Engineer: The target is a STAS/SEC14 domain-containing protein from Rhodocyclales: MKFPAHGSAHIHREGQFLIAEIGGPWNAELIHYYRELMAEQVPAVAAQGPWGLILEIRGAALCPPEAVEGIRRGVVEHASNWRRICTAYVIAPDVEGYGVTDRVWRGIYAGIMPFDIFEHMADAREWTQRHLDAPPPA

The starting minibinder is: GEKLEITEEDLEELRRAAAKYGPEDRDELANHYLMLESEFDLSEEQKEEIRDIFGLTKEGVEEFKRRKRRQ

Computed backbone of the complex, before any changes:
């Protein structure tokens, strides 16, 4: 099986959620495009209050170093300055390289915000909602 | 101390992933290798094994890095 010649990214807002999809192949251009789409959406969702990201990853999960770094910078920025409080990834079991990259992603989010990986969008939505509904610390 | 360790299960996953790539994807595989080298604490033996899995040579990776810097 051969991956498409170029990748794709889409983002839409659903209340306190941003729902994003990325389809491989991953390269610096795709990550730049994804970050531009996020930048377009984030001010409006953050103005409503705390929010969560659900990112569906399709096809491939191996990626270049600039993709990891771009995601890392974006996570730190959005947690610190734009009120993102949790992130869920949705990844089917057949996504290429997922078994290796999951720990890279968990490392990016560790100590910054709650993060988990799900096979199904419905589970990611439920998990994200629970974090958005969580009471503030006492 | 935050680099990850590569496991045998990871190497098997990389073999499965590499099987989906062809000769025209060598630069992409080189870039994936660089990500692994950056994020994981790899011994020289592990670097050689992953390069072999991806069909890369050490020299080929260095040539790719030079070309990448020119862009």
């Amino acid at each position: 099986m051969k991956f498409p010649a170029h990748g794709s990214a889409h983002i839409h807002r659903e209340g306190q959620f941003l729902i994003a999809e990325i389809g491989g192949p991953w390269n610096a251009e795709l990550i730049h495009y994804y970050r531009e789409l996020m930048a377009e959406q984030v001010p409006a969702v953050a103005a409503q209050g705390p929010w969560g990201l659900i990112l569906e990853i399709r096809g491939a999960a191996l990626c270049p170093p600039e993709a990891v770094e771009g995601i890392r910078r974006g996570v730190v920025e959005h947690a610190s300055n734009w009120r993102r409080i949790c992130t869920a990834y949705v990844i089917a079991p057949d996504v290429e390289g997922y078994g290796v990259t999951d720990r890279v992603w968990r490392g990016i989010y560790a100590g910054i915000m709650p993060f988990d990986i799900f096979e199904h969008m419905a589970d990611a939505r439920e998990w994200t909602q629970r974090h958005l509904d969580a009471p503030p610390p006492a | 101390g935050e680099k990850l360790e590569i496991t045998e299960e990871d190497l098997e996953e990389l073999r499965r992933a590499a099987a989906k790539y062809g000769p025209e994807d060598r630069d992409e595989l080189a870039n994936h290798y660089l990500m692994l080298e950056s994020e994981f604490d790899l011994s020289e033996e592990q670097k050689e094994e992953i390069r072999d899995i991806f069909g890369l040579t050490k020299e080929g990776v260095e040539e790719f890095k030079r070309r990448k810097r020119r862009q």

How does it sit?

Analyst: Every structure here, like every increase, decrease or neutral effect, is a computational estimate rather than a measurement. The binder's first helix lies along target E96, G97, G99 and V100, with binder D10 forming a salt bridge to target R103. Its second helix covers target L62 through P65, and binder E39 pairs with target R72. Binder L4 and F40 both rest against target V104.

Engineer: What does G1H do at the binder's N-terminus?

Analyst: Predicted affinity stays about the same. Glycine has no stable contact, and histidine only grazes target R72. The starting sequence remains the working design.

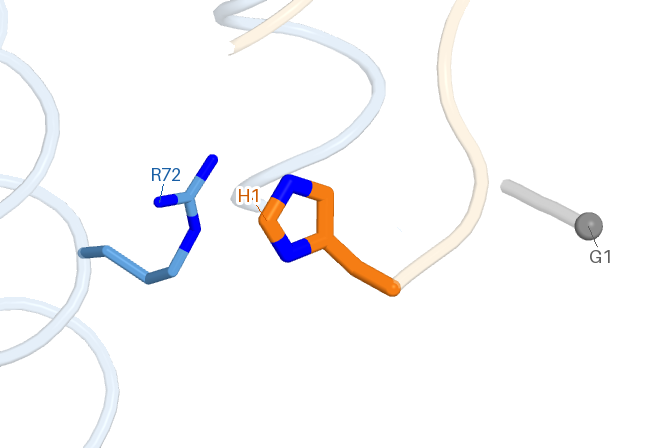
G1H near target R72, with the old binder overlaid on the new pose; old side chains are gray, new ones orange and target residues blue. Here and below, any dashes link polar atoms that lie close in one sampled model; the text goes by what most predictions agree on, which may be fewer bonds.

Engineer: And M35L, in the second helix?

Analyst: Predicted affinity decreases sharply. Leucine keeps methionine's contacts with target C63, P65 and V68 but loses P64. Both are hydrophobic, so the longer, unbranched methionine probably fits this surface better.

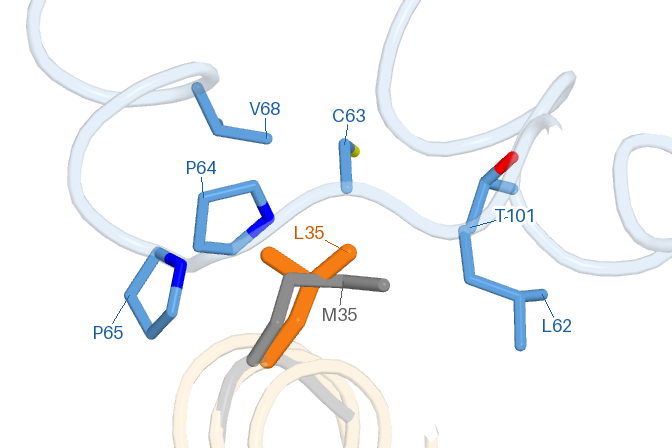
M35L among target L62, C63, P64, P65, V68 and T101.

Engineer: What about K20E, in the first helix?

Analyst: There is little change in predicted affinity. Lysine lies against target F3 and E96, while glutamate just brushes E96. A positive charge seems dispensable here in this design.

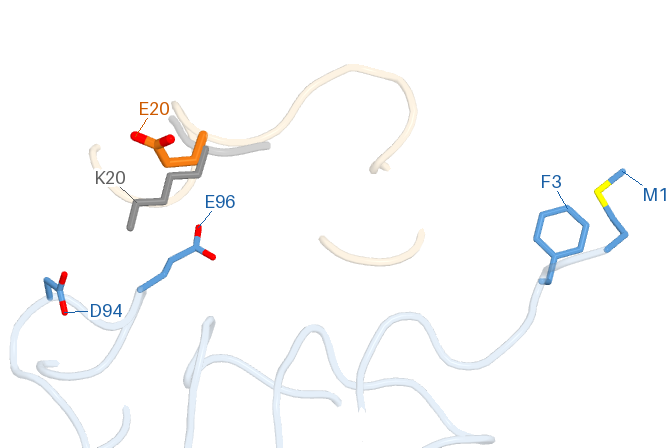
K20E with target M1, F3, D94 and E96.

Engineer: How do the loop replacements L4D and E24Q fare together?

Analyst: Predicted affinity decreases. Aspartate trades leucine's packing against target R103 and V104 for a salt bridge to R103, and glutamine gives up glutamate's salt bridge to target K2. Either loss could be responsible.

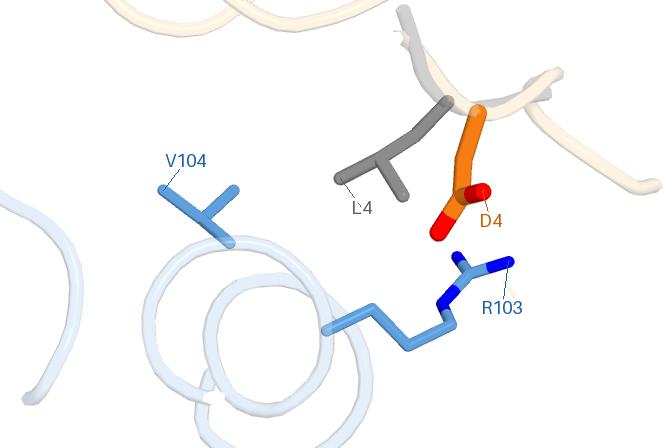
L4D beside target R103 and V104.

Engineer: What happens with S38H, in the second helix?

Analyst: Predicted affinity holds roughly level. Histidine reaches target E69, where serine had no lasting partner. Elsewhere, contacts with target L62 reshuffle and binder E13 loses its hydrogen bond to target G97, so gains and losses may cancel.

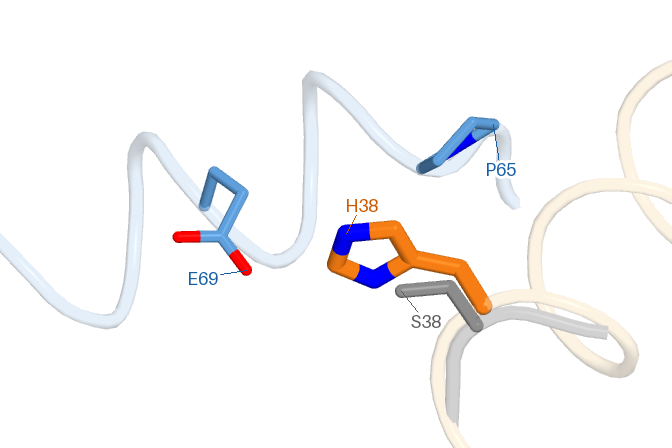
S38H near target P65 and E69.

Engineer: And D10P with K20R, both in the first helix?

Analyst: This design shows a large decrease in predicted affinity. Proline touches target G99 and V100 but loses the salt bridge to R103. Arginine keeps lysine's contact with target E96 and exchanges F3 for G59. Proline may also distort the helix, though the pair prevents blaming it alone.

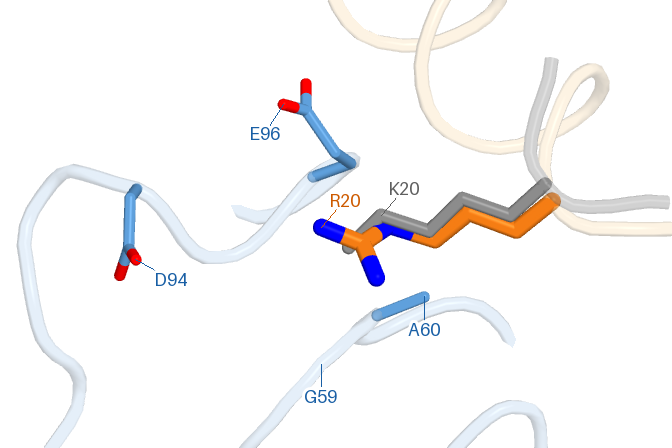
K20R with target G59, A60, D94 and E96, the old binder overlaid on the new pose.

Engineer: What does N31F do in the second helix?

Analyst: Predicted affinity decreases steeply. Asparagine sits against target P64, but with phenylalanine the binder cannot be placed reliably. The ring may be too bulky, although there are no dependable contacts to confirm that.

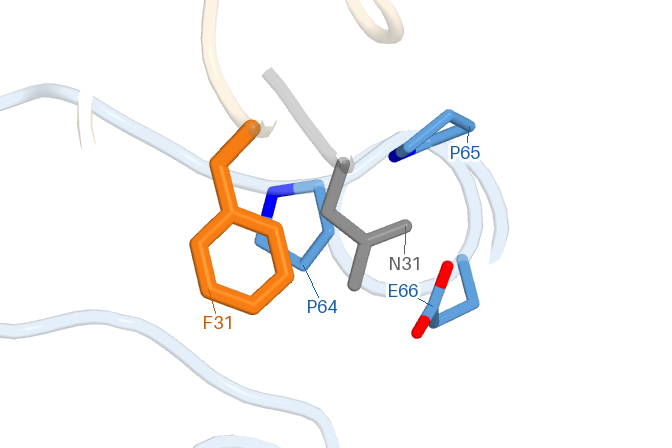
N31F near target P64, P65 and E66.

Engineer: Suppose D10K is combined with L34H, in the second helix?

Analyst: A large decrease in predicted affinity follows, and the binding arrangement becomes uncertain. Lysine puts a positive charge where aspartate paired with target R103, and histidine puts a polar ring where leucine covered target P65. Repulsion, poorer packing or both are plausible.

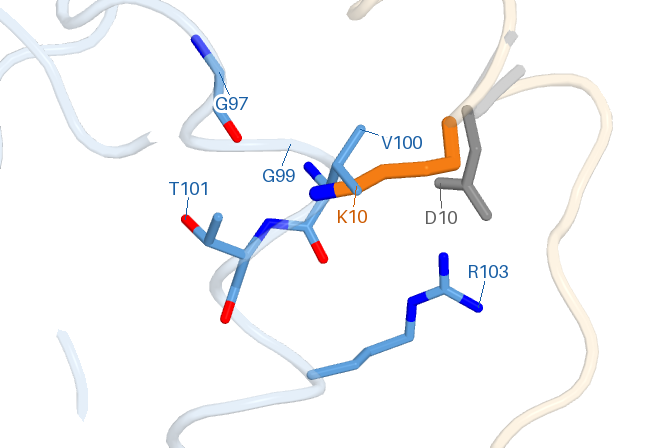
D10K overlaid on the earlier design's pose, with target G97, G99, V100, T101 and R103.

Engineer: How about L4V with E39D, in the opening loop and second helix?

Analyst: Predicted affinity decreases greatly, again without a trustworthy pose. Both replacements keep their chemistry but shorten the side chain. Valine may fall short of target R103 and V104, or aspartate of target R72.

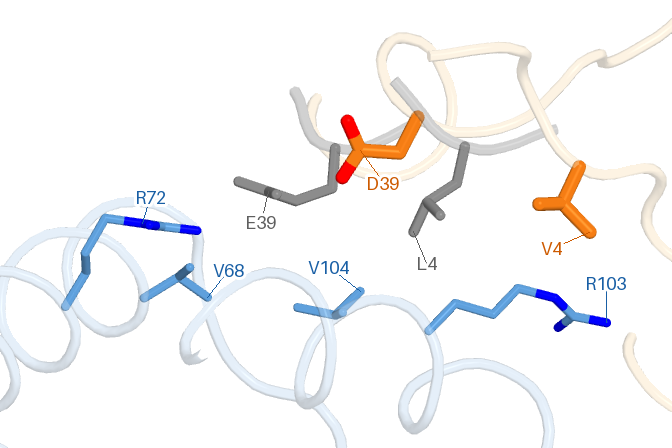
E39D and L4V with target V68, R72, R103 and V104.

Engineer: What about A17I with A18G, in the first helix?

Analyst: Predicted affinity increases, and this becomes the working design. Isoleucine meets target E96 as alanine did, with more surface to offer, while binder position 18 has no stable target contact either way. Binder K20 shifts from packing against target E96 to forming a salt bridge with it. That may outweigh binder L14 leaving target L62 and binder H32 losing its hydrogen bond to target C63, but neither replacement can take sole credit.

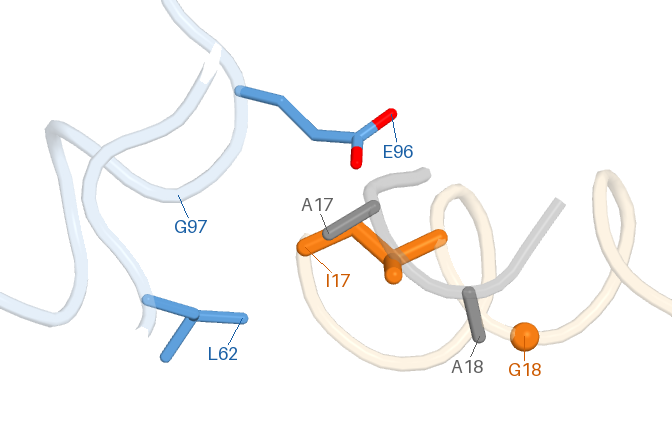
A17I and A18G near target L62, E96 and G97.

Engineer: What does G1H do on this background?

Analyst: Here predicted affinity increases, and the replacement is kept. Histidine now settles against target R72, where glycine offered nothing. Binder D25 also gains target K2 and a hydrogen bond to the target's F3 backbone, and binder L36 reaches target L62. Since G1H was neutral earlier, its value apparently depends on how the rest of the binder sits.

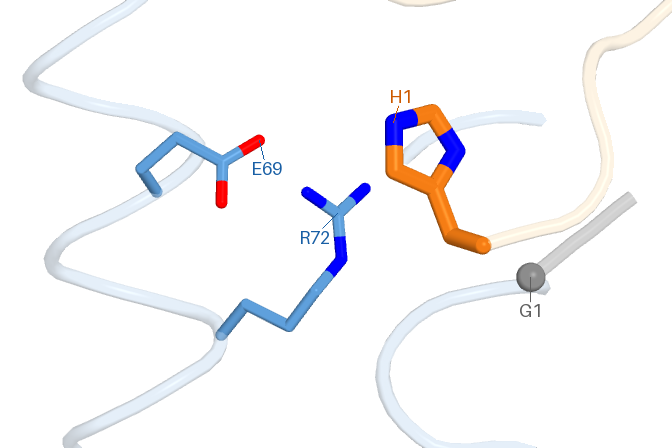
G1H beside target E69 and R72.

Engineer: And L14R, in the first helix?

Analyst: Predicted affinity decreases sharply, and no reliable pose emerges. Leucine rests on target V100, a nonpolar neighbor that probably accommodates a long, charged arginine poorly.

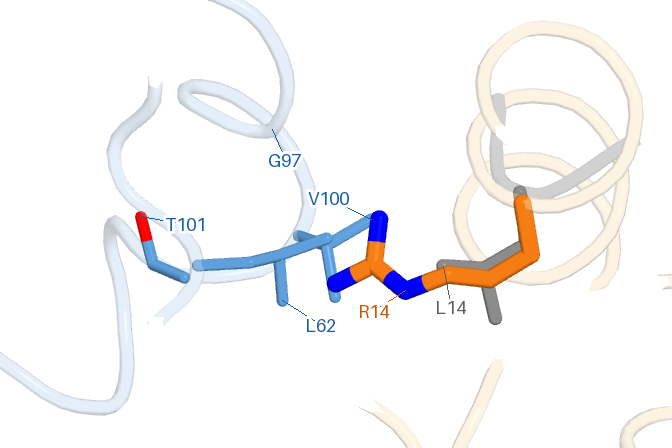
L14R overlaid on the earlier design's pose, with target L62, G97, V100 and T101.

Engineer: How does E28W fare in the second helix?

Analyst: The decrease in predicted affinity is large. Tryptophan touches target F3, just as glutamate does. Farther away, binder D10 leaves target V100, and binder E13 loses hydrogen bonds to the backbone of target Y98 and V100. The bulky ring may shift the binder enough to disturb its first helix.

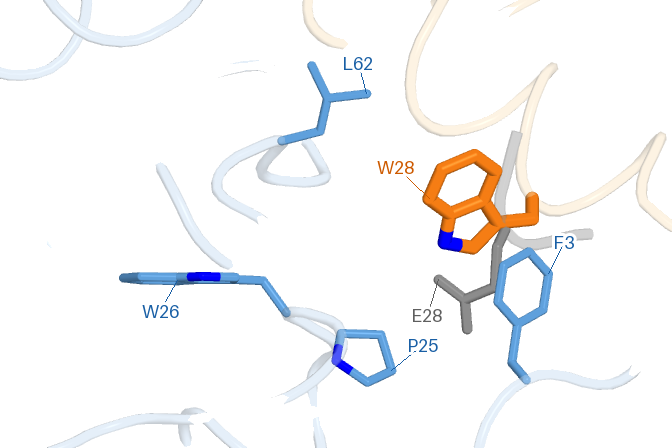
E28W with target F3, P25, W26 and L62.

Engineer: What about E13W, in the first helix?

Analyst: Predicted affinity decreases steeply. In the working design, glutamate hydrogen-bonds to the backbone of target G97, Y98, G99 and V100, at the start of a helix, where exposed amides generally suit a carboxylate. Tryptophan still touches G99 and V100 but makes none of those bonds, which likely explains the loss.

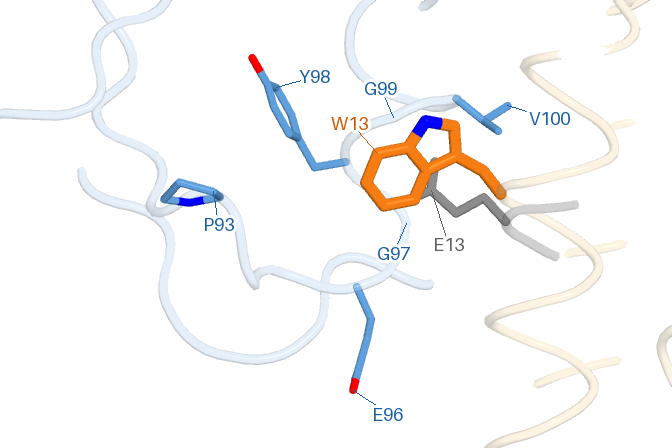
E13W among target P93, E96, G97, Y98, G99 and V100.

Engineer: What happens with H32S, in the second helix?

Analyst: Predicted affinity increases, so serine joins the working design. Histidine touches target F3, L62 and C63 and hydrogen-bonds to the L62 backbone, whereas serine keeps only the L62 packing. Binder L14 and D25 also lose contacts, but binder M35 gains target L62, T101 and W105. The smaller residue may let methionine settle deeper into this largely hydrophobic patch.

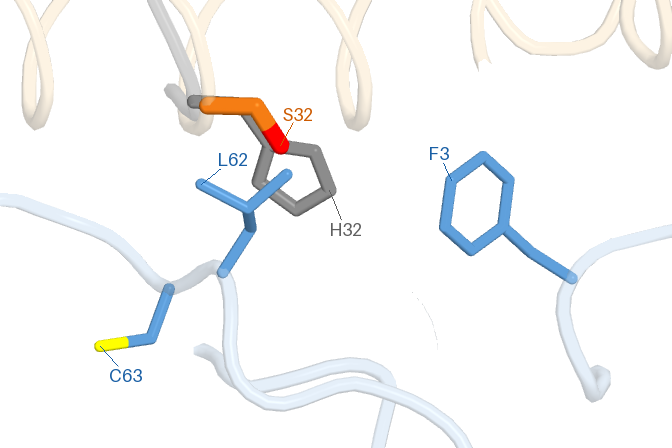
H32S beside target F3, L62 and C63.

Engineer: And L36Y, a turn farther along?

Analyst: It brings a large decrease in predicted affinity. Leucine lies against target L62, while tyrosine meets V100 instead. Despite some new contacts elsewhere, binder E13 loses its hydrogen bond to target V100, and binder Y21 leaves target M1 and K2. The larger ring may unsettle the fit.

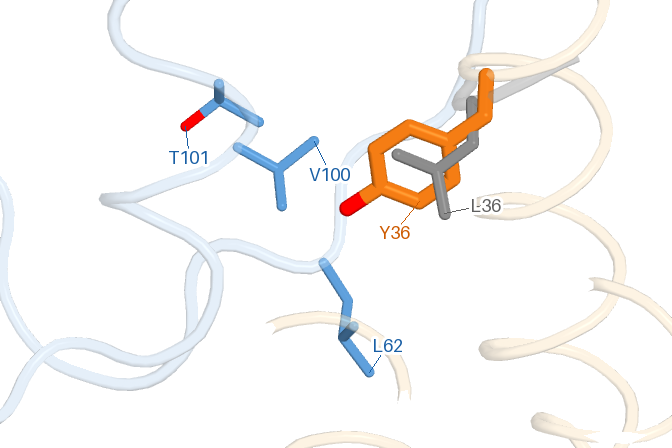
L36Y near target L62, V100 and T101.

Engineer: How about E5Q in the opening loop with L29M in the second helix?

Analyst: Predicted affinity is essentially unchanged, and neither is kept. Binder position 5 hydrogen-bonds to target R103 through its own backbone, so glutamine preserves that bond. Methionine drops leucine's contact with target F3, at no evident cost to the pair.

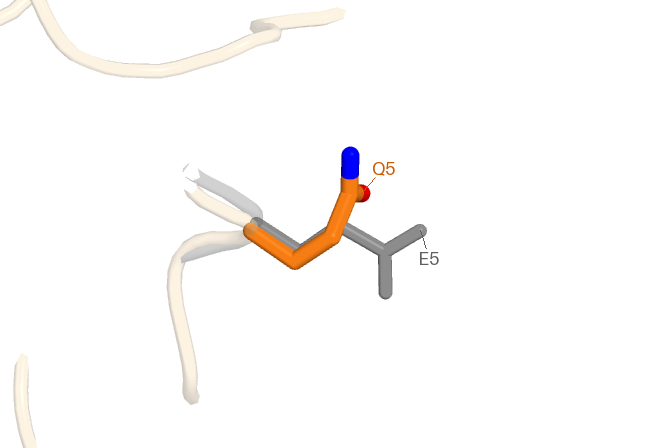
E5Q, with no target residue close enough to be drawn.

Engineer: Which design is best overall?

Analyst: The one carrying G1H, A17I, A18G and H32S. Its predicted affinity is far above the start's, and its interface is modelled with confidence: HEKLEITEEDLEELRRIGAKYGPEDRDELANSYLMLESEFDLSEEQKEEIRDIFGLTKEGVEEFKRRKRRQ

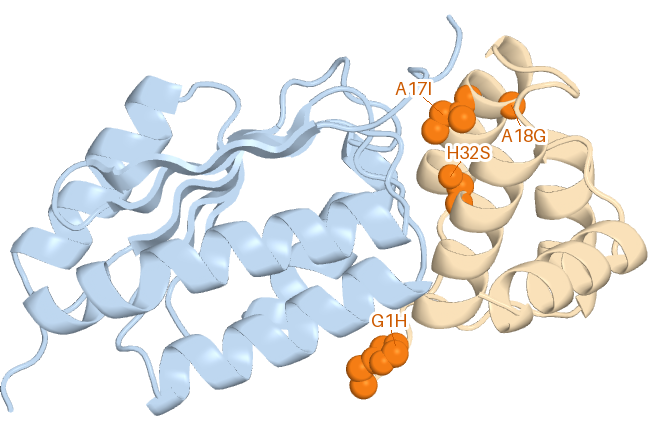
The whole final complex, with the target pale blue, the binder pale orange and side chains that differ from the start as orange spheres.

Engineer: So what does this target want from a binder?

Analyst: The predictions favor a hydrophobic center. A flexible methionine at binder position 35 reaches target L62, C63, V68, T101 and W105, apparently helped by a small residue at 32. Around it, binder L34 covers target P65, binder L36 meets target L62, and binder L4 and F40 lie against target V104.

They also favor well-placed acids, most clearly binder E13 against the target backbone from Y98 to V100. Binder D10 and E39 pair with target R103 and R72, respectively, though their importance is inferred from paired replacements. At the edges, binder I17 and G18 help as a pair, and with them in place binder H1 helps beside target R72.

The predictions argue against large aromatic residues at binder positions 13, 28, 31 and 36, arginine at 14 and leucine at 35. Shortening L4 or E39, or removing the charge of D10, also looks risky.